The target was the biotin carboxyl carrier protein of acetyl-CoA carboxylase from Oscillospiraceae, the subunit that ferries biotin between the enzyme's active sites. The site comprised a group of strands and loops, together with part of an N-terminal helix.

Target sequence: MSELNFTPDSIRDLIELVSEKHLSSFKIEQGDFKLEIQGEQRQATPVPAAVGAAPILQEIPQGAPQKPAGREVKSPIVGTFYSRPAPEKPAFAPVGSQVKKGDTLYIIESMKLMNEVASEFDGVVAEYYVQDGDPVEYGQPILRLE

Starting design, a three-helix minibinder of 90 residues: MLNEIYKELEEGILKIQEAFGGKKNYYYYLELANYYRDSYDFLMYVLENYGDEMSEEDRIDLIKGILESIKMYRFQIKKIKKILAEEAAQ

Modelled complex:
Amino acid sequence: MSELNFTPDSIRDLIELVSEKHLSSFKIEQGDFKLEIQGEQRQATPVPAAVGAAPILQEIPQGAPQKPAGREVKSPIVGTFYSRPAPEKPAFAPVGSQVKKGDTLYIIESMKLMNEVASEFDGVVAEYYVQDGDPVEYGQPILRLE
Amino acid sequence: MLNEIYKELEEGILKIQEAFGGKKNYYYYLELANYYRDSYDFLMYVLENYGDEMSEEDRIDLIKGILESIKMYRFQIKKIKKILAEEAAQ
Repeated sequence: MSELNFTPDSIRDLIELVSEKHLSSFKIEQGDFKLEIQGEQRQATPVPAAVGAAPILQEIPQGAPQKPAGREVKSPIVGTFYSRPAPEKPAFAPVGSQVKKGDTLYIIESMKLMNEVASEFDGVVAEYYVQDGDPVEYGQPILRLE
Repeated sequence: MLNEIYKELEEGILKIQEAFGGKKNYYYYLELANYYRDSYDFLMYVLENYGDEMSEEDRIDLIKGILESIKMYRFQIKKIKKILAEEAAQ
């Protein structure tokens, strides 16, 4: 019925409302248009008053890992993971699929740009560690090839 | 036009990643957080000053970019809070 006017002021008001009220999320759907604003999702432990600026000079100890066989494919950029080119399309490389070097495995969206990540090896997709819409870090393992 | 803006913003992300050489310490996440906040400010500026001259599709796309910047800013803050919590637990 009534449509929201997406002006700079109205967008700023919505963002401030989500932040001010500590909402987890705020979602609007009008016809084919969908808008979701993510708020602060946790009331985690308080931030310590002493912000230690000291660099981390020591390697974090790692025990001998019992990792699954195969190779991990890692994100080349911080952004958002998507396994498919569009919500209604099938995944590029579902679990169990055979991929060849050069095949697109997934995309990482960064700053509205879609970064396709191609396999560097032949293999079978064994598992994904993330889900569509998940934020990911540079170098974060995304999937494992066997 | 928007794609050119997005390319410049992504380039900044890549430069931060390169500058820290894969180290994800407090300063790395702080630099990213500041960058996403600056990106938010810039994209809001674009919306405020050029939004009426855009197609509806481009304006919606820009709004989604603004929201993505906030989401990614908060993601970096989450990482910073985790680091600080781990240091406090020593």

No experiments stand behind these structures and outcomes; all are computed predictions.

The binder's first helix lay against target I77 and the turn bearing M111 and K112. Its second helix reached target V78, M111 and the N-terminal helix, while its third ran past target T80 to the stretch from P135 to E137. Each variant was built on the best design so far, the baseline, and compared with it. Edits always refer to binder residues.

The K24E variant was predicted to bind the target less avidly than the baseline. In the loop after the binder's first helix, K24 had rested against target E137 and hydrogen-bonded to the backbone of Y138. Glutamate gave up both contacts and brought a negative charge near E137, which probably repelled it. Binder Y29 also lost its packing against E137, and lysine was retained.

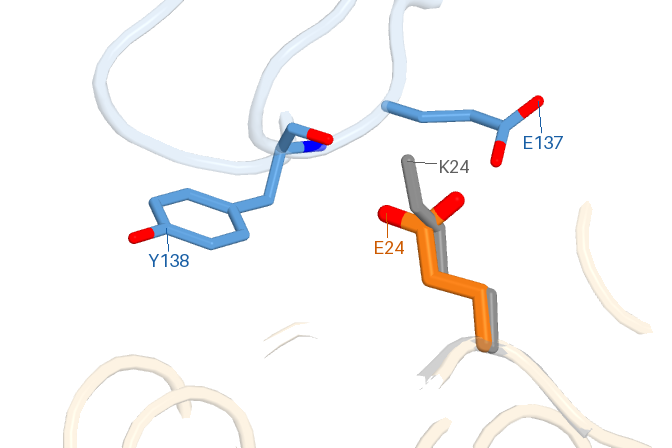
K24E beside target E137 and Y138, with the old side chain in gray, the new one in orange and target residues in blue. These views use one predicted model apiece and draw its polar contacts as dashes; the text counts only contacts that most of the models share.

With K71P, the computed affinity stayed about where it was. Binder K71, in the third helix, had donated a hydrogen bond to target T80, whereas proline made no lasting contact. Proline also tends to strain a helix, so the contacts did not explain this tolerance. The edit was not adopted.

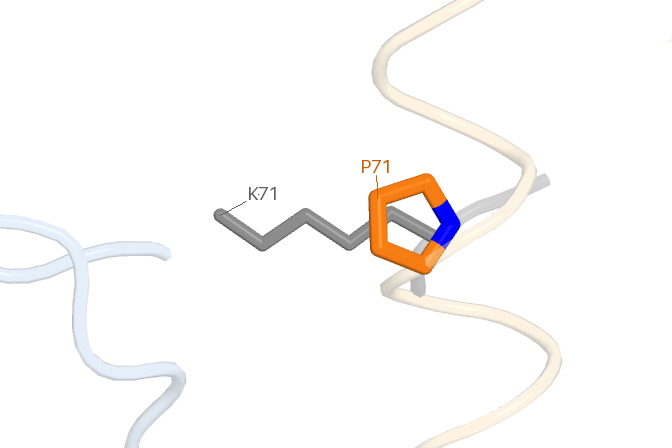
K71P, with no target residue near enough to draw.

When the binder carried L67Y and Q76M, both in the third helix, its predicted affinity fell. Binder L67 had nestled against target I15 and L35, contacts that the larger, more polar tyrosine failed to keep. Position 76 only grazed target V78 with either side chain, and binder K79 stopped packing against target E137. Lost hydrophobic contact was a plausible cause, but the edits were not separated, and both were dropped.

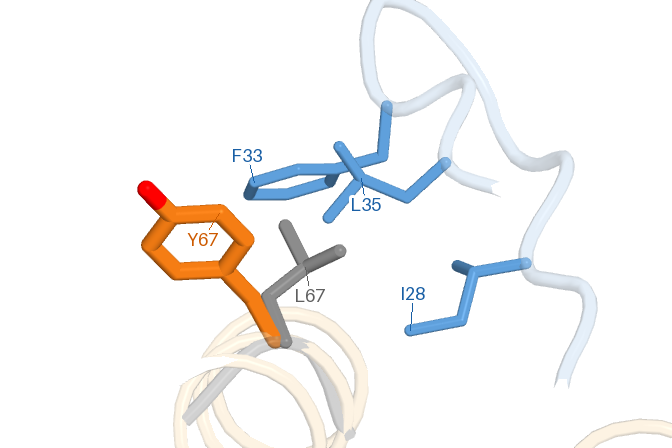
L67Y with target I28, F33 and L35.

The F75S variant was expected to show much weaker binding than the baseline. From the third helix, the ring of binder F75 had spanned target P135, V136 and E137; serine reached only P135. This stretch apparently needed a broad nonpolar face to cover it, and phenylalanine stayed.

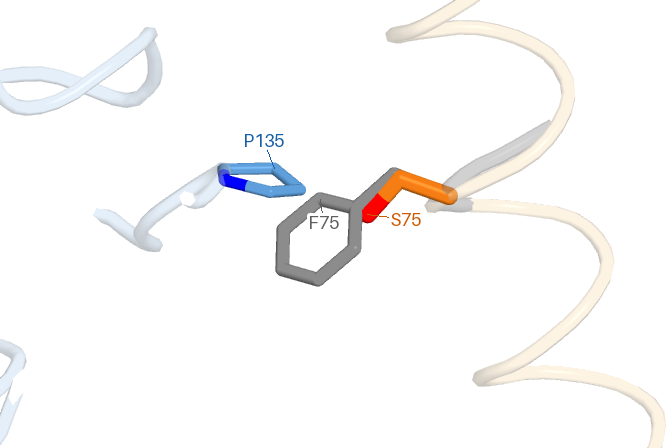
F75S beside target P135.

The variant with E48Q and F75Y was predicted to bind less avidly than the baseline. In the second helix, binder E48 had touched target P8 and formed a salt bridge with R12, and neutral glutamine did neither. Tyrosine at 75 still met target P135 and E137, but not V136. Either the missing charge or the added hydroxyl could have been responsible, and neither edit was kept.

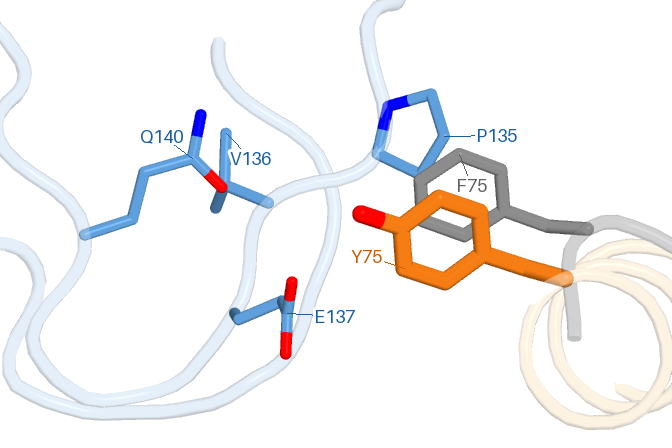
F75Y among target P135, V136, E137 and Q140.

With E10Q, the modelled affinity rose. In the first helix, binder E10 had lain against target I77, S110, M111 and L113 and hydrogen-bonded to N115. Glutamine kept the hydrophobic neighbours and bonded instead to the backbone of S110, while a shift in pose brought binder E68 against target M111. A neutral amide is cheaper to bury than a carboxylate and can donate a hydrogen bond, which probably suited these surroundings. This variant became the baseline.

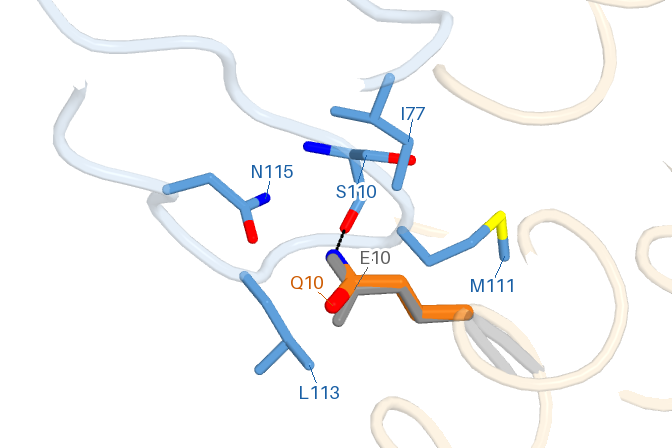
E10Q among target I77, S110, M111, L113 and N115.

When the binder carried I70E and E87L, its predicted affinity held steady. Neither third-helix position engaged the target consistently in the baseline or in the variant. Binder Q10 gained some packing against target S110, without evident benefit, and the baseline stood.

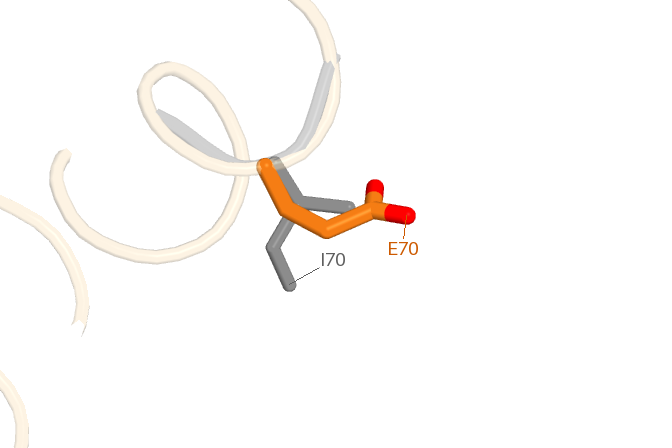
I70E, with no target residue within drawing distance.

The I16D variant was expected to bind far more weakly than the baseline and was discarded. This first-helix position had no stable contact with the target before or after, so the interface offered no direct explanation. Isoleucine may have supported the binder's own core, where a charged residue with little helical tendency would be disruptive.

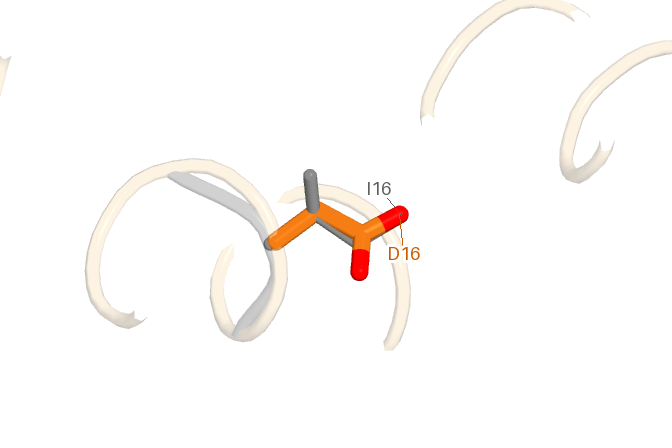
I16D, with no target residue close enough to show.

The variant with E68F and M72F was predicted to bind less avidly than the baseline. Although near target E109, binder E68 had hydrogen-bonded to the backbone of target M111 and K112. Phenylalanine lay against E109, S110 and M111 but could form no such bonds. One helical turn along, binder F72 added target V78 to methionine's contacts with G79 and P135. Meanwhile binder K71 lost its bonds to target T80 and G133, and the bond from binder Q10 moved from target S110 to N115. The extra packing seemingly did not repay the lost polar contacts, and both edits were dropped.

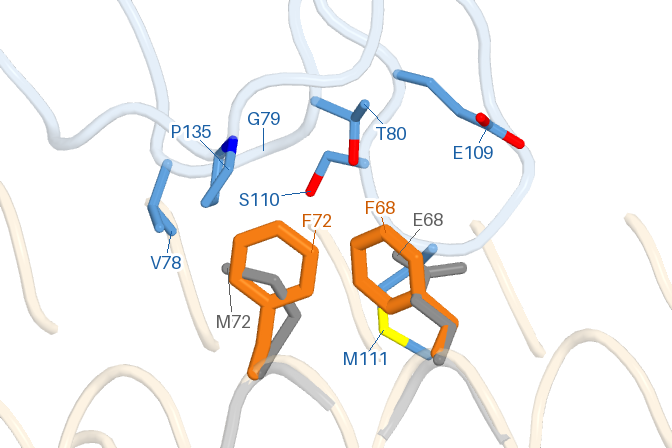
E68F and M72F with target V78, G79, T80, E109, S110, M111 and P135.

With I70E alone, the computed affinity was essentially unchanged. Again neither side chain held a contact with the target, and binder K71 lost its bond to the backbone of target G133 at no apparent cost. Position 70 seemed to tolerate a charge, but the edit was not carried forward.

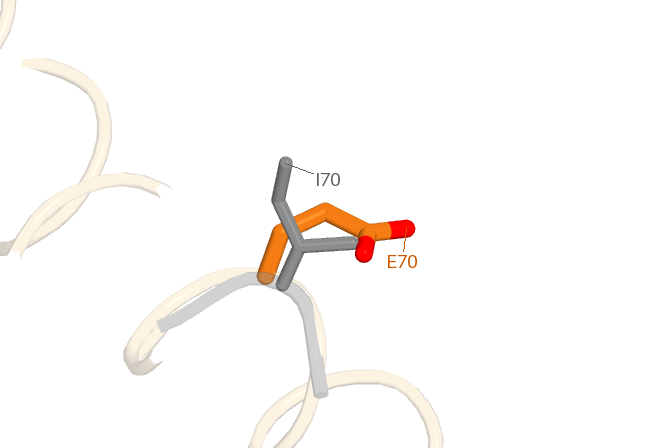
I70E as a single edit, with no target residue near enough to draw.

When the binder carried D41N, its predicted affinity remained level. Binder D41, in the second helix, had only brushed target F6, and asparagine found no regular partner. The binder adopted a different pose, but this position apparently had little to lose or gain. The baseline was retained.

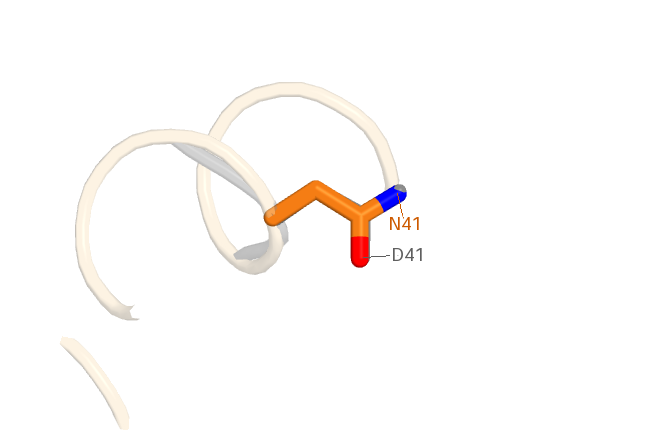
D41N, with no target residue within drawing distance.

The variant with L9R and K64E was expected to show stronger binding than the baseline. In the first helix, arginine preserved leucine's contact with target M111, presumably through its aliphatic stem. In the third, binder K64 had lain against target K112, lysine beside lysine; glutamate kept that contact and added a salt bridge. Charge pairing was an attractive explanation, although the pose also changed and neither edit was tested alone. Both entered the baseline.

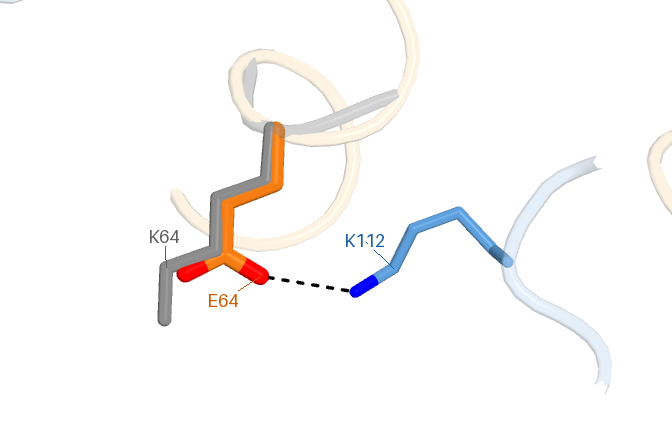
K64E beside target K112.

The variant with F75P and K79M was predicted to bind far less avidly than the baseline. Proline surrendered the ring's contacts with target P135, V136 and E137, and may have distorted the third helix. Methionine lost both the packing and the salt bridge that binder K79 had made with E137. New contacts elsewhere, with target I11, I15 and S19, evidently did not compensate, and the pair was rejected.

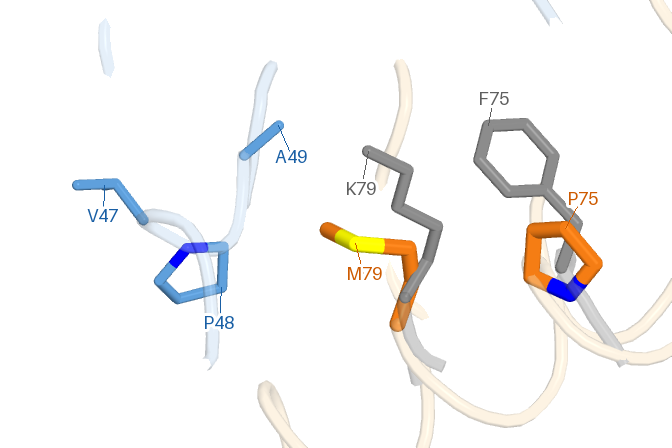
F75P and K79M with target V47, P48 and A49.

With Y27L, the modelled affinity stayed about the same. Neither residue at this second-helix position engaged the target steadily. As the pose shifted, binder L47, E48 and I63 lost contacts with target P8, R12 and F6, respectively, suggesting that these N-terminal contacts contributed little. Tyrosine remained in the baseline.

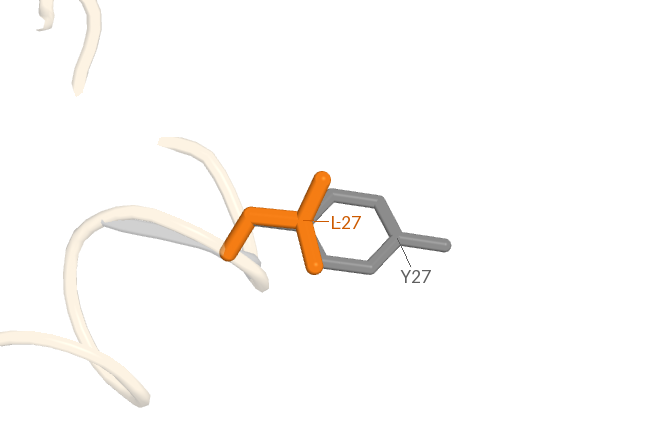
Y27L, with no target residue close enough to show.

When the binder carried E68R, its predicted affinity fell. Arginine turned the like-charge encounter with target E109 into a salt bridge, but it approached the positive target K112 and forfeited glutamate's bonds to the backbone of M111 and K112. Binder E64 also lost its packing against K112, and binder K71 its bond to target T80. As the phenylalanine variant had hinted, holding the backbone of the turn probably mattered more than relieving repulsion. Glutamate was kept.

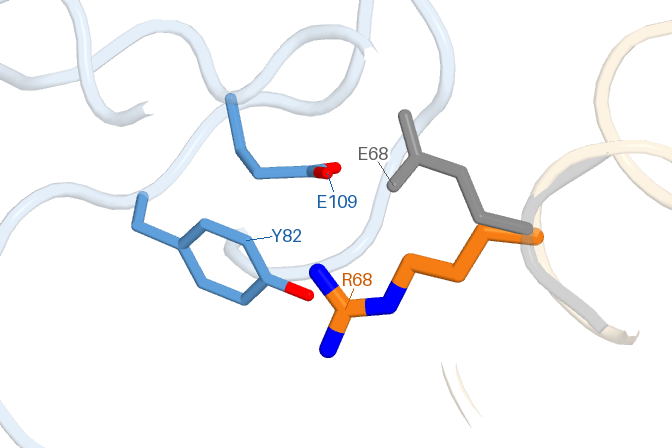
E68R with target Y82 and E109.

The Q10E variant was expected to show weaker binding than the baseline. Restoring glutamate recovered the hydrogen bond to target N115 and contact with M111, but sacrificed the bond to the backbone of S110. The preference for the amide thus held in both directions and in two sequence backgrounds, and glutamine stayed.

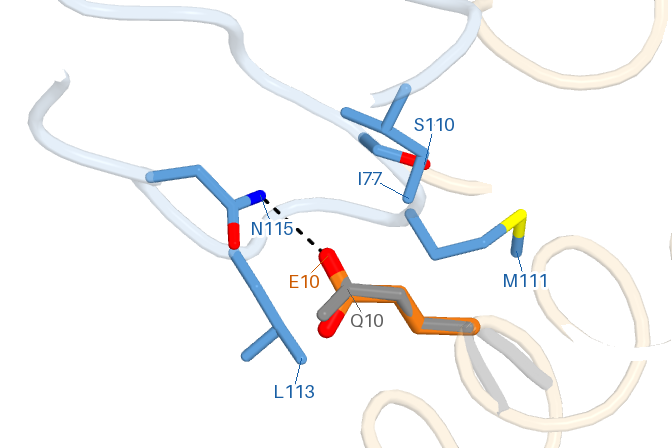
Q10E among target I77, S110, M111, L113 and N115.

The variant with I13L and L14A was predicted to bind much less avidly than the baseline. Both first-helix residues had pressed against target I77, and binder I13 had also reached target M111. Leucine at 13 exchanged M111 for V78, while alanine at 14 fell short of the target. Binder L32 and Y36 lost their hold on target V78 and M111 as well. The hydrophobic cluster appeared to depend on an exact fit, though the cost could not be assigned to one edit. Neither was kept.

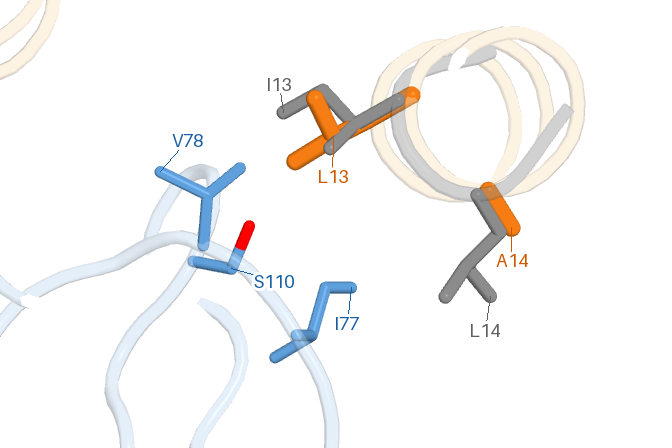
I13L and L14A with target I77, V78 and S110.

With R9E and L43R, the computed affinity fell sharply. Glutamate at 9 still touched target M111, while arginine at 43, in the second helix, skimmed M111 as leucine had and also grazed K112. Binder Y35 gained contact with M111, but binder Y6, Q10 and E64 lost packing against target M111, S110 and K112, respectively. The altered charges may have unsettled the fit around the turn, or arginine may have disturbed the binder's core. Both edits were rejected.

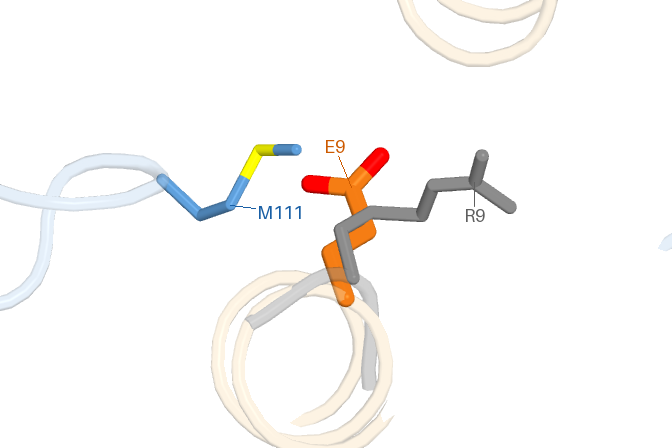
R9E beside target M111.

The best design overall carried L9R, E10Q and K64E. Its interface was modelled with confidence, and it was predicted to bind far better than the starting design.

Final sequence: MLNEIYKERQEGILKIQEAFGGKKNYYYYLELANYYRDSYDFLMYVLENYGDEMSEEDRIDLIEGILESIKMYRFQIKKIKKILAEEAAQ

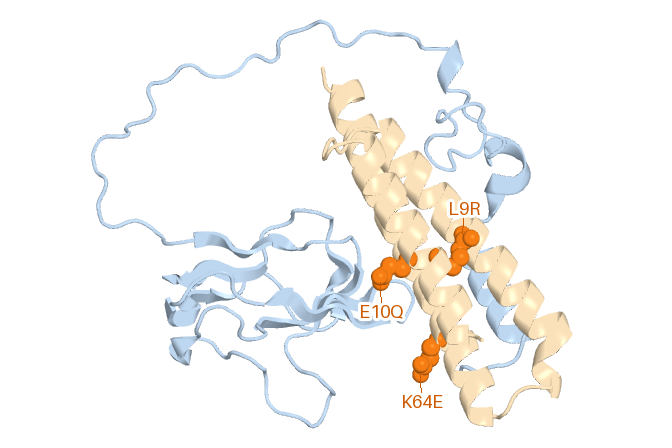
The final complex, with the target in pale blue, the binder in pale orange and the side chains changed by L9R, E10Q and K64E as orange spheres.

The predictions favored a closely fitted nonpolar surface over target I77, V78 and M111, supplied by binder Y6, I13, L14, L32 and Y36. Within it, they preferred a neutral amide at binder position 10, bonded to the backbone of target S110. Around target K112 they favored acidic side chains: binder D61 and E64 formed salt bridges, the latter introduced together with R9, and E68 held the backbone of the turn. Along target P135 to Y138, they favored phenylalanine at binder position 75 and lysine at 24, with K79 providing a further salt bridge.

They disfavored a small residue at binder position 75, an acid at 24 or 10, and replacements at 68 that traded backbone hydrogen bonds for bulk or a salt bridge. Binder positions 27, 41, 70 and 71 tolerated the edits tried, but lack of target contact was no guarantee of freedom: the predictions strongly favored isoleucine over aspartate at position 16.